Target, the bacterial mRNA interferase RelE: MTYKLDFYEQALKEWRKLDQSIQVQLKQKLAERLESPRVPASKLRDSKDHYNIKLRGSGYRLVYEVQDHIVTVLVVAVGKRDKNDVYSKAGQRFLF

Starting antibody Fv, numbered sequentially along its heavy (HC) and light (LC) chains: VH: EVTLKESGPALVKPTQTLTLTCTFSGFYNSTDDGEIGWIRQPPGKALEWLANIFLLDVKFYNPSLKNRLTISKDTSKNQVVLTMTNMDPVDTATYYCARMGNWAFDVWGQGTMVTVSS VL: DIQMTQSPSSLSASVGDRVTITCLASEDIENALAWYQQKPGKAPKLLIYAASKLESGVPSRFSGSGSGTDYTLTISSLQPEDFATYYCQQSDFLPFTFGGGTKVEIK

A model of the two together, with the target as the first chain:
């Protein structure tokens, strides 16, 4: 069953600031994850429902939450790991 | 080479449902990742954003109209469809579809005038 | 909702004049600001995005500036084909909102 996709509002702003080539790569991976979103190797430590998508070479990461009860993947944050900002942003957003 | 064209009725009676179709072509790669939105403009008035449909069927609606709007995309037909229920004379406007690029609507259709009158 | 206040609502100018149109956002929109030109009976045309970036194919006499809540469109030397209505639009917060427009008339 294919999950629906949604964006936390701040994550949507982060997405729109990305170069188009990065957006295409992340979209392709998101489409795959919507078919089976719980990927054990991508699971974030200390969270039961949060996962990441990593782009090799560019350093971009996308963090999403799996919401099984509404069959939805919610994008929580998008950014580069070398700023540490994407995971910090995601952590702040998980609790709300 | 990106093109968009609106189609739909020119005249709608109050309380009826409006259905508008945006036919698009020329988006970059074959993935068809473009974000398409609908904007309307009452005669002589400012533009008003209605809805966007985004990658992988993500949808955003103007909250003031959310209970009246439905947006959908049929990639096999290269179409985006907007429905708006319970039309009223104040909804008389030119309706545009447009591609949302980086932070702006960079390609617009020609618009279609919809008049709501009894 | 973010209100976009455009001024002036209309102006008259001569060919060759420098024209300045302002747009005030009710909250900081972090340069997520676009300018459109619309001629009668036509769809809007994107001129400027991200507050200051010129859209491909738009003449260099158009420029955008500003930050935070205050944004400006400048036409450095008005041409006859610039007779139009100009709109600003913010894309930082949903719903996207437009200014009320500035009608530029040639004397």

All structures and outcomes here were computed predictions, and none was measured.

## Step 1: HC F54N, LC F96M

HC F54 lay against RelE F7, L12 and W15, and LC F96 against RelE R16. Set against the starting design, the initial reference, the variant's predicted affinity came out far behind. No reliable binding pose emerged. Lost aromatic packing was a likely cause, though either mutation could have been responsible.

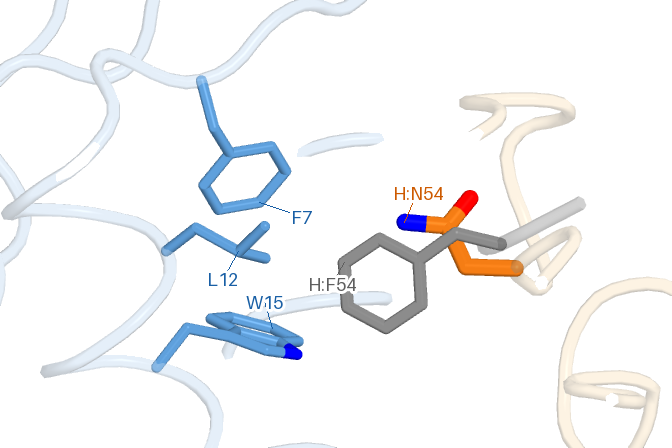
HC F54N (old side chain gray, new orange) with RelE F7, L12 and W15 (blue). Dashes in these pictures mark polar contacts in a single prediction; the discussion ignores those that don't recur across predictions.

## Step 2: HC F60R

HC F60, in CDR-H2, rested on RelE L12. Relative to the reference, arginine made the modelled interaction stronger. It formed salt bridges with RelE D6 and E9 and hydrogen-bonded to the F7 backbone, suggesting that this acidic patch suited a long cation. HC L55 also gained RelE L5 and F7, while HC F54 lost RelE W15. The variant became the reference.

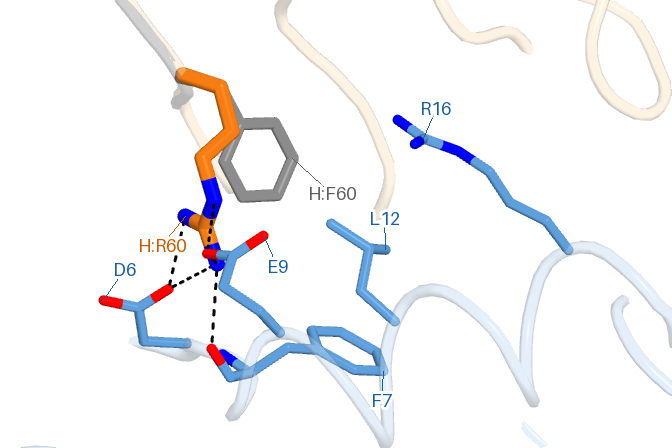
HC F60R with RelE D6, F7, E9 and L12.

## Step 3: LC F93Y

LC F93, in CDR-L3, grazed RelE K13. Tyrosine amounted to a neutral mutation for predicted binding and was not kept. It packed against RelE K13 and added a hydrogen bond, which perhaps only replaced one to water.

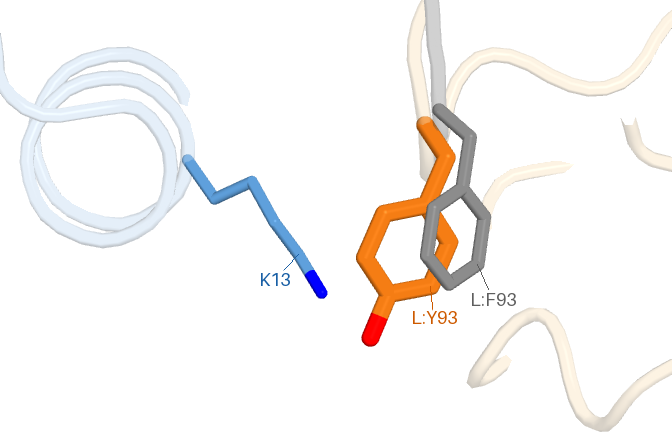
LC F93Y beside RelE K13.

## Step 4: HC L55K, HC L56W

In CDR-H2, HC L55 contacted RelE L5, F7, W15 and K27, while HC L56 contacted RelE L5, K27, L30, A31 and L34. There was reason to expect much weaker binding from this pair, and the reference stood. The complex could not be modelled with confidence. A charge and a bulky ring probably fitted this largely nonpolar surface poorly.

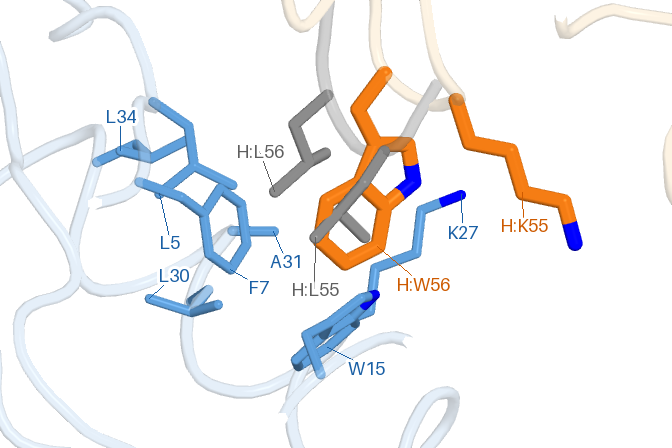
HC L55K and L56W with RelE L5, F7, W15, K27 and L30.

## Step 5: HC L56F, LC L94D

HC L56 sat between RelE L5 and the helix carrying K27 to L34; LC L94 brushed RelE E9. The variant was predicted to stick about as well as the reference, which was retained. Phenylalanine kept the leucine's partners, and LC D94 paired with RelE R16. LC E30 gained salt bridges to RelE K13 and K17, but LC D92 lost its backbone hydrogen bond to that K13. Gains and losses may have cancelled.

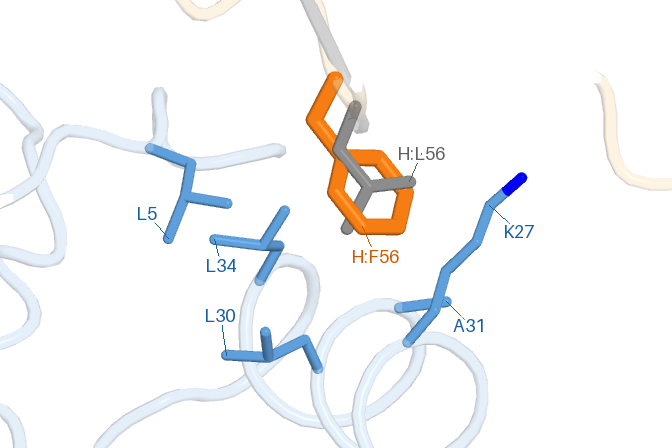
HC L56F with RelE L5, K27, L30, A31 and L34.

## Step 6: HC D32V, HC L56I

HC D32, in CDR-H1, only just reached RelE K27, and HC L56 occupied its site between strand and helix. Computed affinity came out behind the reference, so neither mutation was kept. Valine made no lasting contact, and isoleucine retained only a faint touch on RelE L5. Branching near the backbone may have spoiled the fit at HC 56, although that mutation was not isolated.

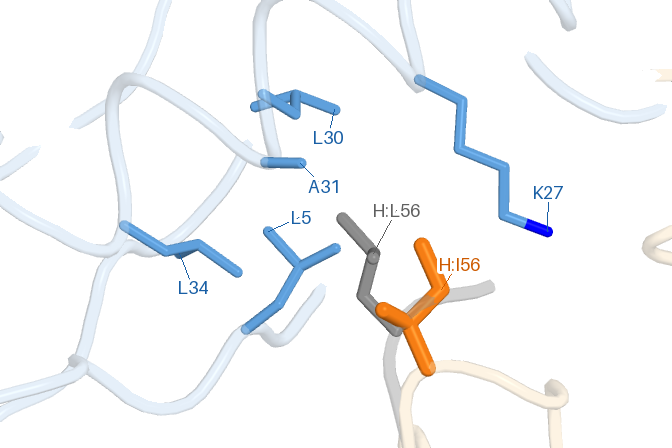
HC L56I with RelE L5, K27, L30, A31 and L34.

## Step 7: HC N102Q, HC W103D

In CDR-H3, HC N102 skimmed RelE R16 and L18, and HC W103 lay on RelE R16 and K17. The pair made the predicted interaction neither stronger nor weaker, leaving the reference unchanged. Glutamine hydrogen-bonded to the RelE L18 backbone, while aspartate found no stable partner. The new bond possibly offset the lost packing.

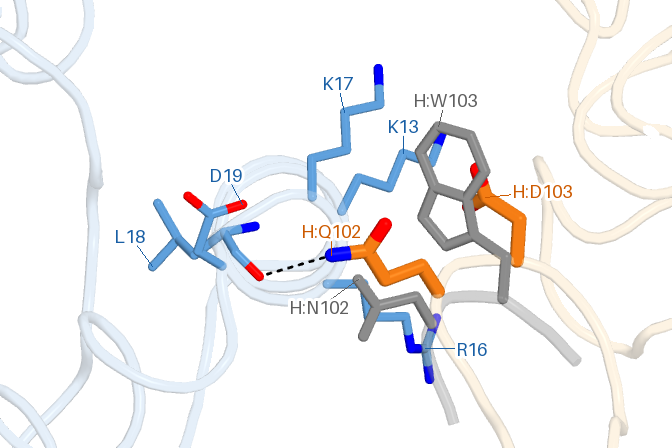
HC N102Q and W103D with RelE R16, K17 and L18.

## Step 8: HC F54E, HC N102W

HC F54 packed against RelE F7 and L12, and HC N102 lightly touched RelE R16 and L18. This was a large downgrade to predicted binding and was dropped. No dependable pose was found. Placing a carboxylate against nonpolar residues, or crowding CDR-H3 with tryptophan, could have accounted for it.

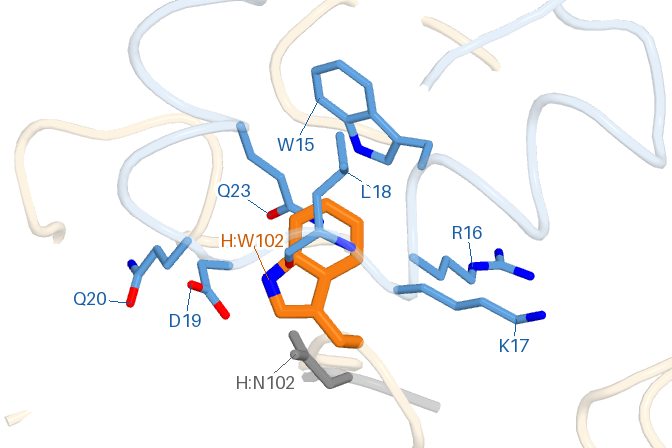
HC N102W, overlaid on the earlier design's pose, with RelE W15, R16, K17 and L18.

## Step 9: HC L56W, HC R60I

HC L56 contacted RelE L5 and the neighbouring helix, while HC R60 held RelE D6, E9 and the F7 backbone. The calculations gave reason to expect far weaker binding than the reference, and the variant was discarded. Its placement on RelE was uncertain. Isoleucine could not supply arginine's polar bonds, and tryptophan may have been too large.

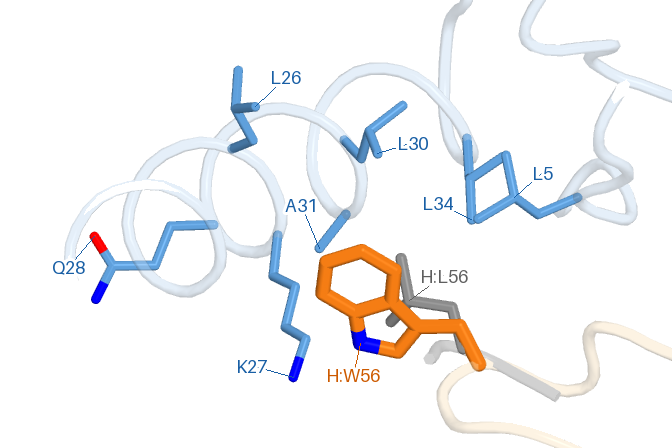
HC L56W with RelE L5, K27, L30, A31 and L34.

## Step 10: HC V58Y, HC W103R

HC V58 covered RelE strand residues L5 and F7, and HC W103 covered RelE R16 and K17. The binder bearing both mutations was predicted to stick far worse than the reference, which stayed. It had no convincing pose. Tyrosine may have crowded the strand, and arginine may have been repelled by the basic helix.

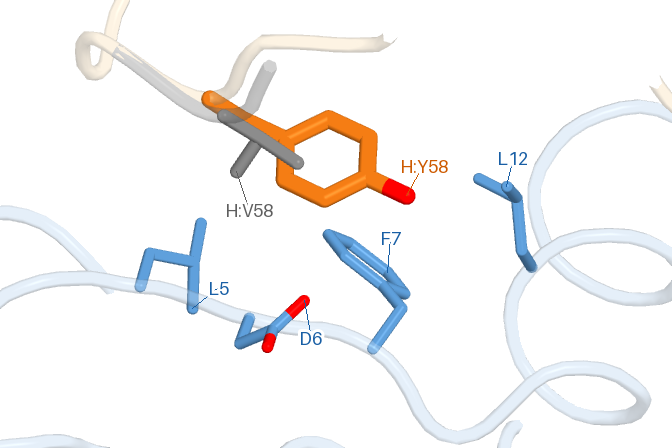
HC V58Y with RelE L5, D6, F7 and L12.

## Step 11: HC L56D, LC D92G

HC L56 lay among RelE L5, K27, L30, A31 and L34; LC D92 held RelE K13 by a salt bridge and a backbone hydrogen bond. Modelled affinity fell far behind the reference, and the pair was set aside. No trustworthy complex resulted. Burying a charge and removing a salt bridge were both plausible costs.

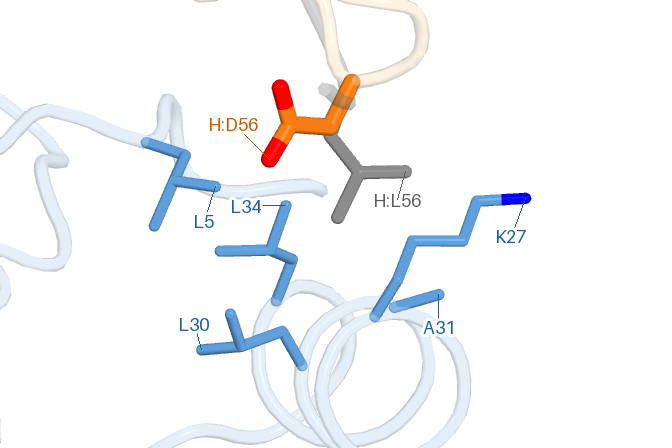
HC L56D, overlaid on the earlier design's pose, with RelE L5, K27, L30, A31 and L34.

## Step 12: HC N29Y, HC F54Y

HC N29, in CDR-H1, had no consistent partner, and HC F54 contacted RelE F7 and L12. Together the tyrosines made the predicted interaction stronger, giving a new reference. HC Y29 reached RelE S21 and V24, and HC Y54 lay against RelE L12 and R16. HC E35 traded its salt bridge with RelE R16 for a hydrogen bond to RelE W15, while LC S91 gained a backbone hydrogen bond to that R16. The wider footprint may have helped, but neither mutation could be credited alone.

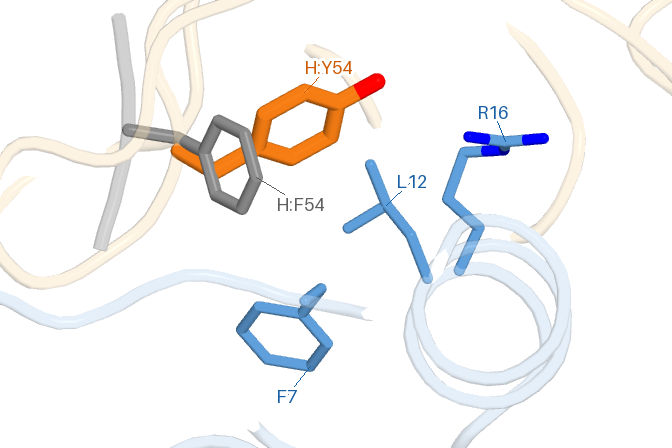
HC F54Y with RelE F7, L12 and R16.

## Step 13: HC W103D, LC N31D

HC W103 now shared a main-chain hydrogen bond with RelE R16 and rested on RelE K17; LC N31, in CDR-L1, made no regular contact. The pair was an upgrade to predicted binding and became the reference. HC D103 kept the hydrogen bond, packed against both residues and added a salt bridge to RelE R16. That bridge was absent in step 7, so it may have depended on the rearrangement in step 12. LC D31 found no partner, though its charge could have helped from a distance.

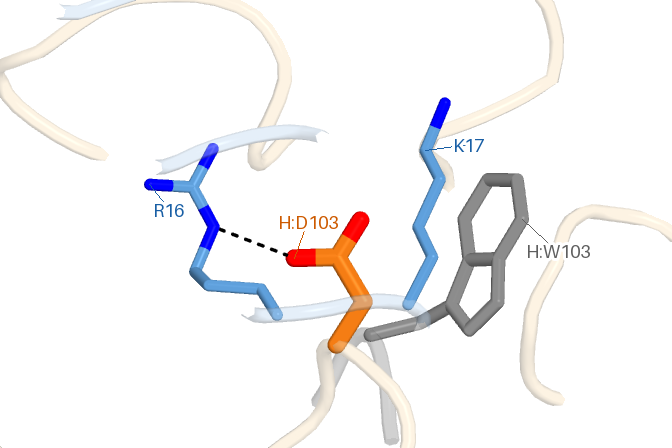
HC W103D with RelE R16 and K17.

## Step 14: HC Y29I, LC L94R

HC Y29 lay on RelE S21 and V24, and LC L94 grazed RelE E9. Much weaker binding was to be expected from this variant, so the reference held. The model settled on no clear pose. Isoleucine probably lacked tyrosine's reach, and arginine may have put positive charge too near RelE R16.

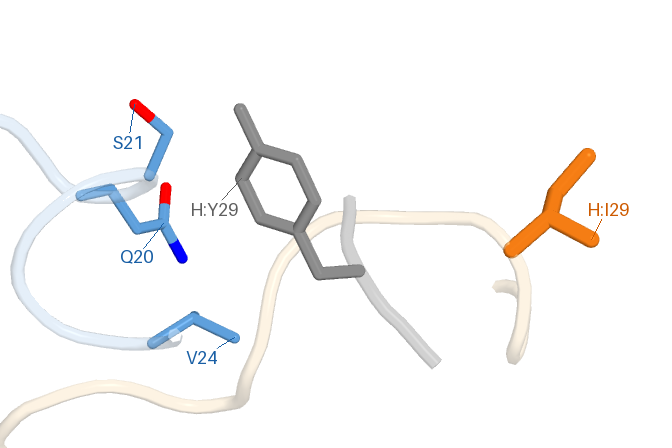
HC Y29I, overlaid on the earlier design's pose, with RelE Q20, S21 and V24.

## Step 15: HC Y29I, HC L55W

HC Y29 contacted RelE S21 and V24, and HC L55 contacted RelE L5, F7, W15 and K27. This binder was predicted to hold on far worse than the reference and was not kept. Isoleucine lost steady contact. Tryptophan lay against RelE L5, K27 and L30, while HC L56 lost RelE K27, L30 and A31, suggesting that the large ring displaced its neighbour.

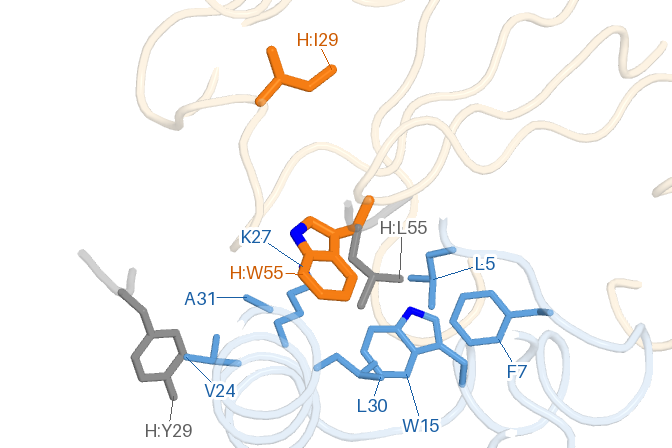
HC Y29I and L55W with RelE L5, F7, W15, V24, K27 and L30.

## Step 16: HC D32S, HC M100I

HC D32 brushed RelE V24 and K27, and HC M100, in CDR-H3, leaned on RelE R16. Predicted affinity came out about even with the reference, which remained. Neither new residue kept a stable contact, and HC D103 lost its packing against RelE K17. These contacts apparently contributed little.

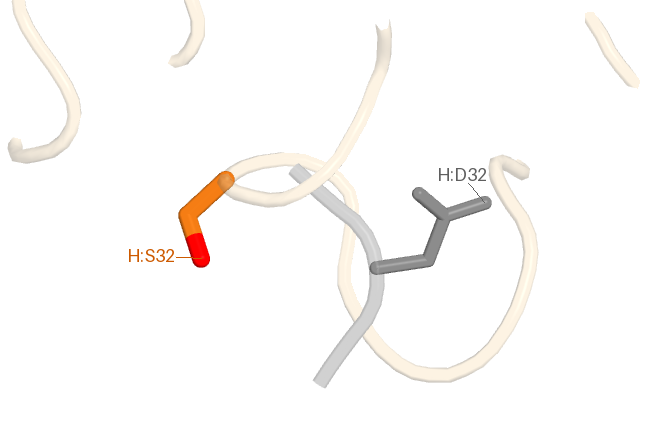
HC D32S, with the old binder overlaid on the new pose and no RelE residue near enough to draw.

## Final design and what RelE wanted

The step 13 design was the best overall, with a confidently modelled interface and far stronger predicted binding than the start. It carried HC N29Y, F54Y, F60R and W103D, plus LC N31D.

Final sequence: VH: EVTLKESGPALVKPTQTLTLTCTFSGFYYSTDDGEIGWIRQPPGKALEWLANIYLLDVKRYNPSLKNRLTISKDTSKNQVVLTMTNMDPVDTATYYCARMGNDAFDVWGQGTMVTVSS VL: DIQMTQSPSSLSASVGDRVTITCLASEDIEDALAWYQQKPGKAPKLLIYAASKLESGVPSRFSGSGSGTDYTLTISSLQPEDFATYYCQQSDFLPFTFGGGTKVEIK

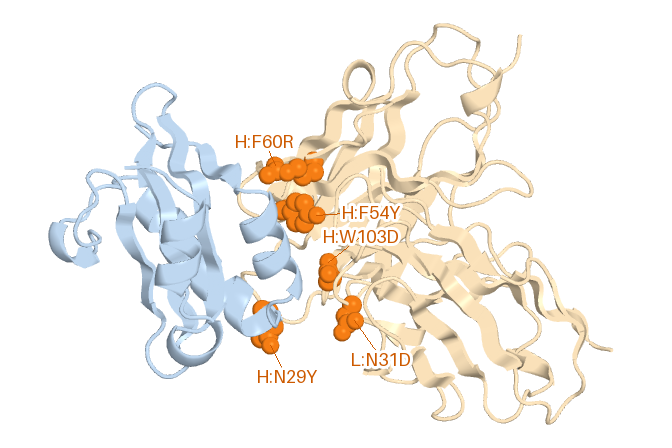
The final complex, with RelE pale blue, the binder pale orange and side chains differing from the start as orange spheres.

The predictions favored a nonpolar CDR-H2 core of HC L55, L56 and V58 against RelE's strand and helices, with phenylalanine tolerated at HC 56. They also favored an aromatic residue at HC 54 and a tyrosine at HC 29 reaching RelE S21 and V24.

Around that core, the preferred charges complemented the target: HC R60 for RelE D6 and E9, HC D103 for RelE R16, and the original LC D92 and HC D33 for RelE K13 and K27, respectively. Only HC F60R improved predicted binding as an isolated mutation.

The predictions disfavored variants with charges at HC 54 to 56, asparagine at HC 54, tryptophan at HC 55 or 56, tyrosine at HC 58, isoleucine at HC 29, 56 or 60, or arginine at HC 103 or LC 94. Each came with a second mutation, so these warnings remained inferences.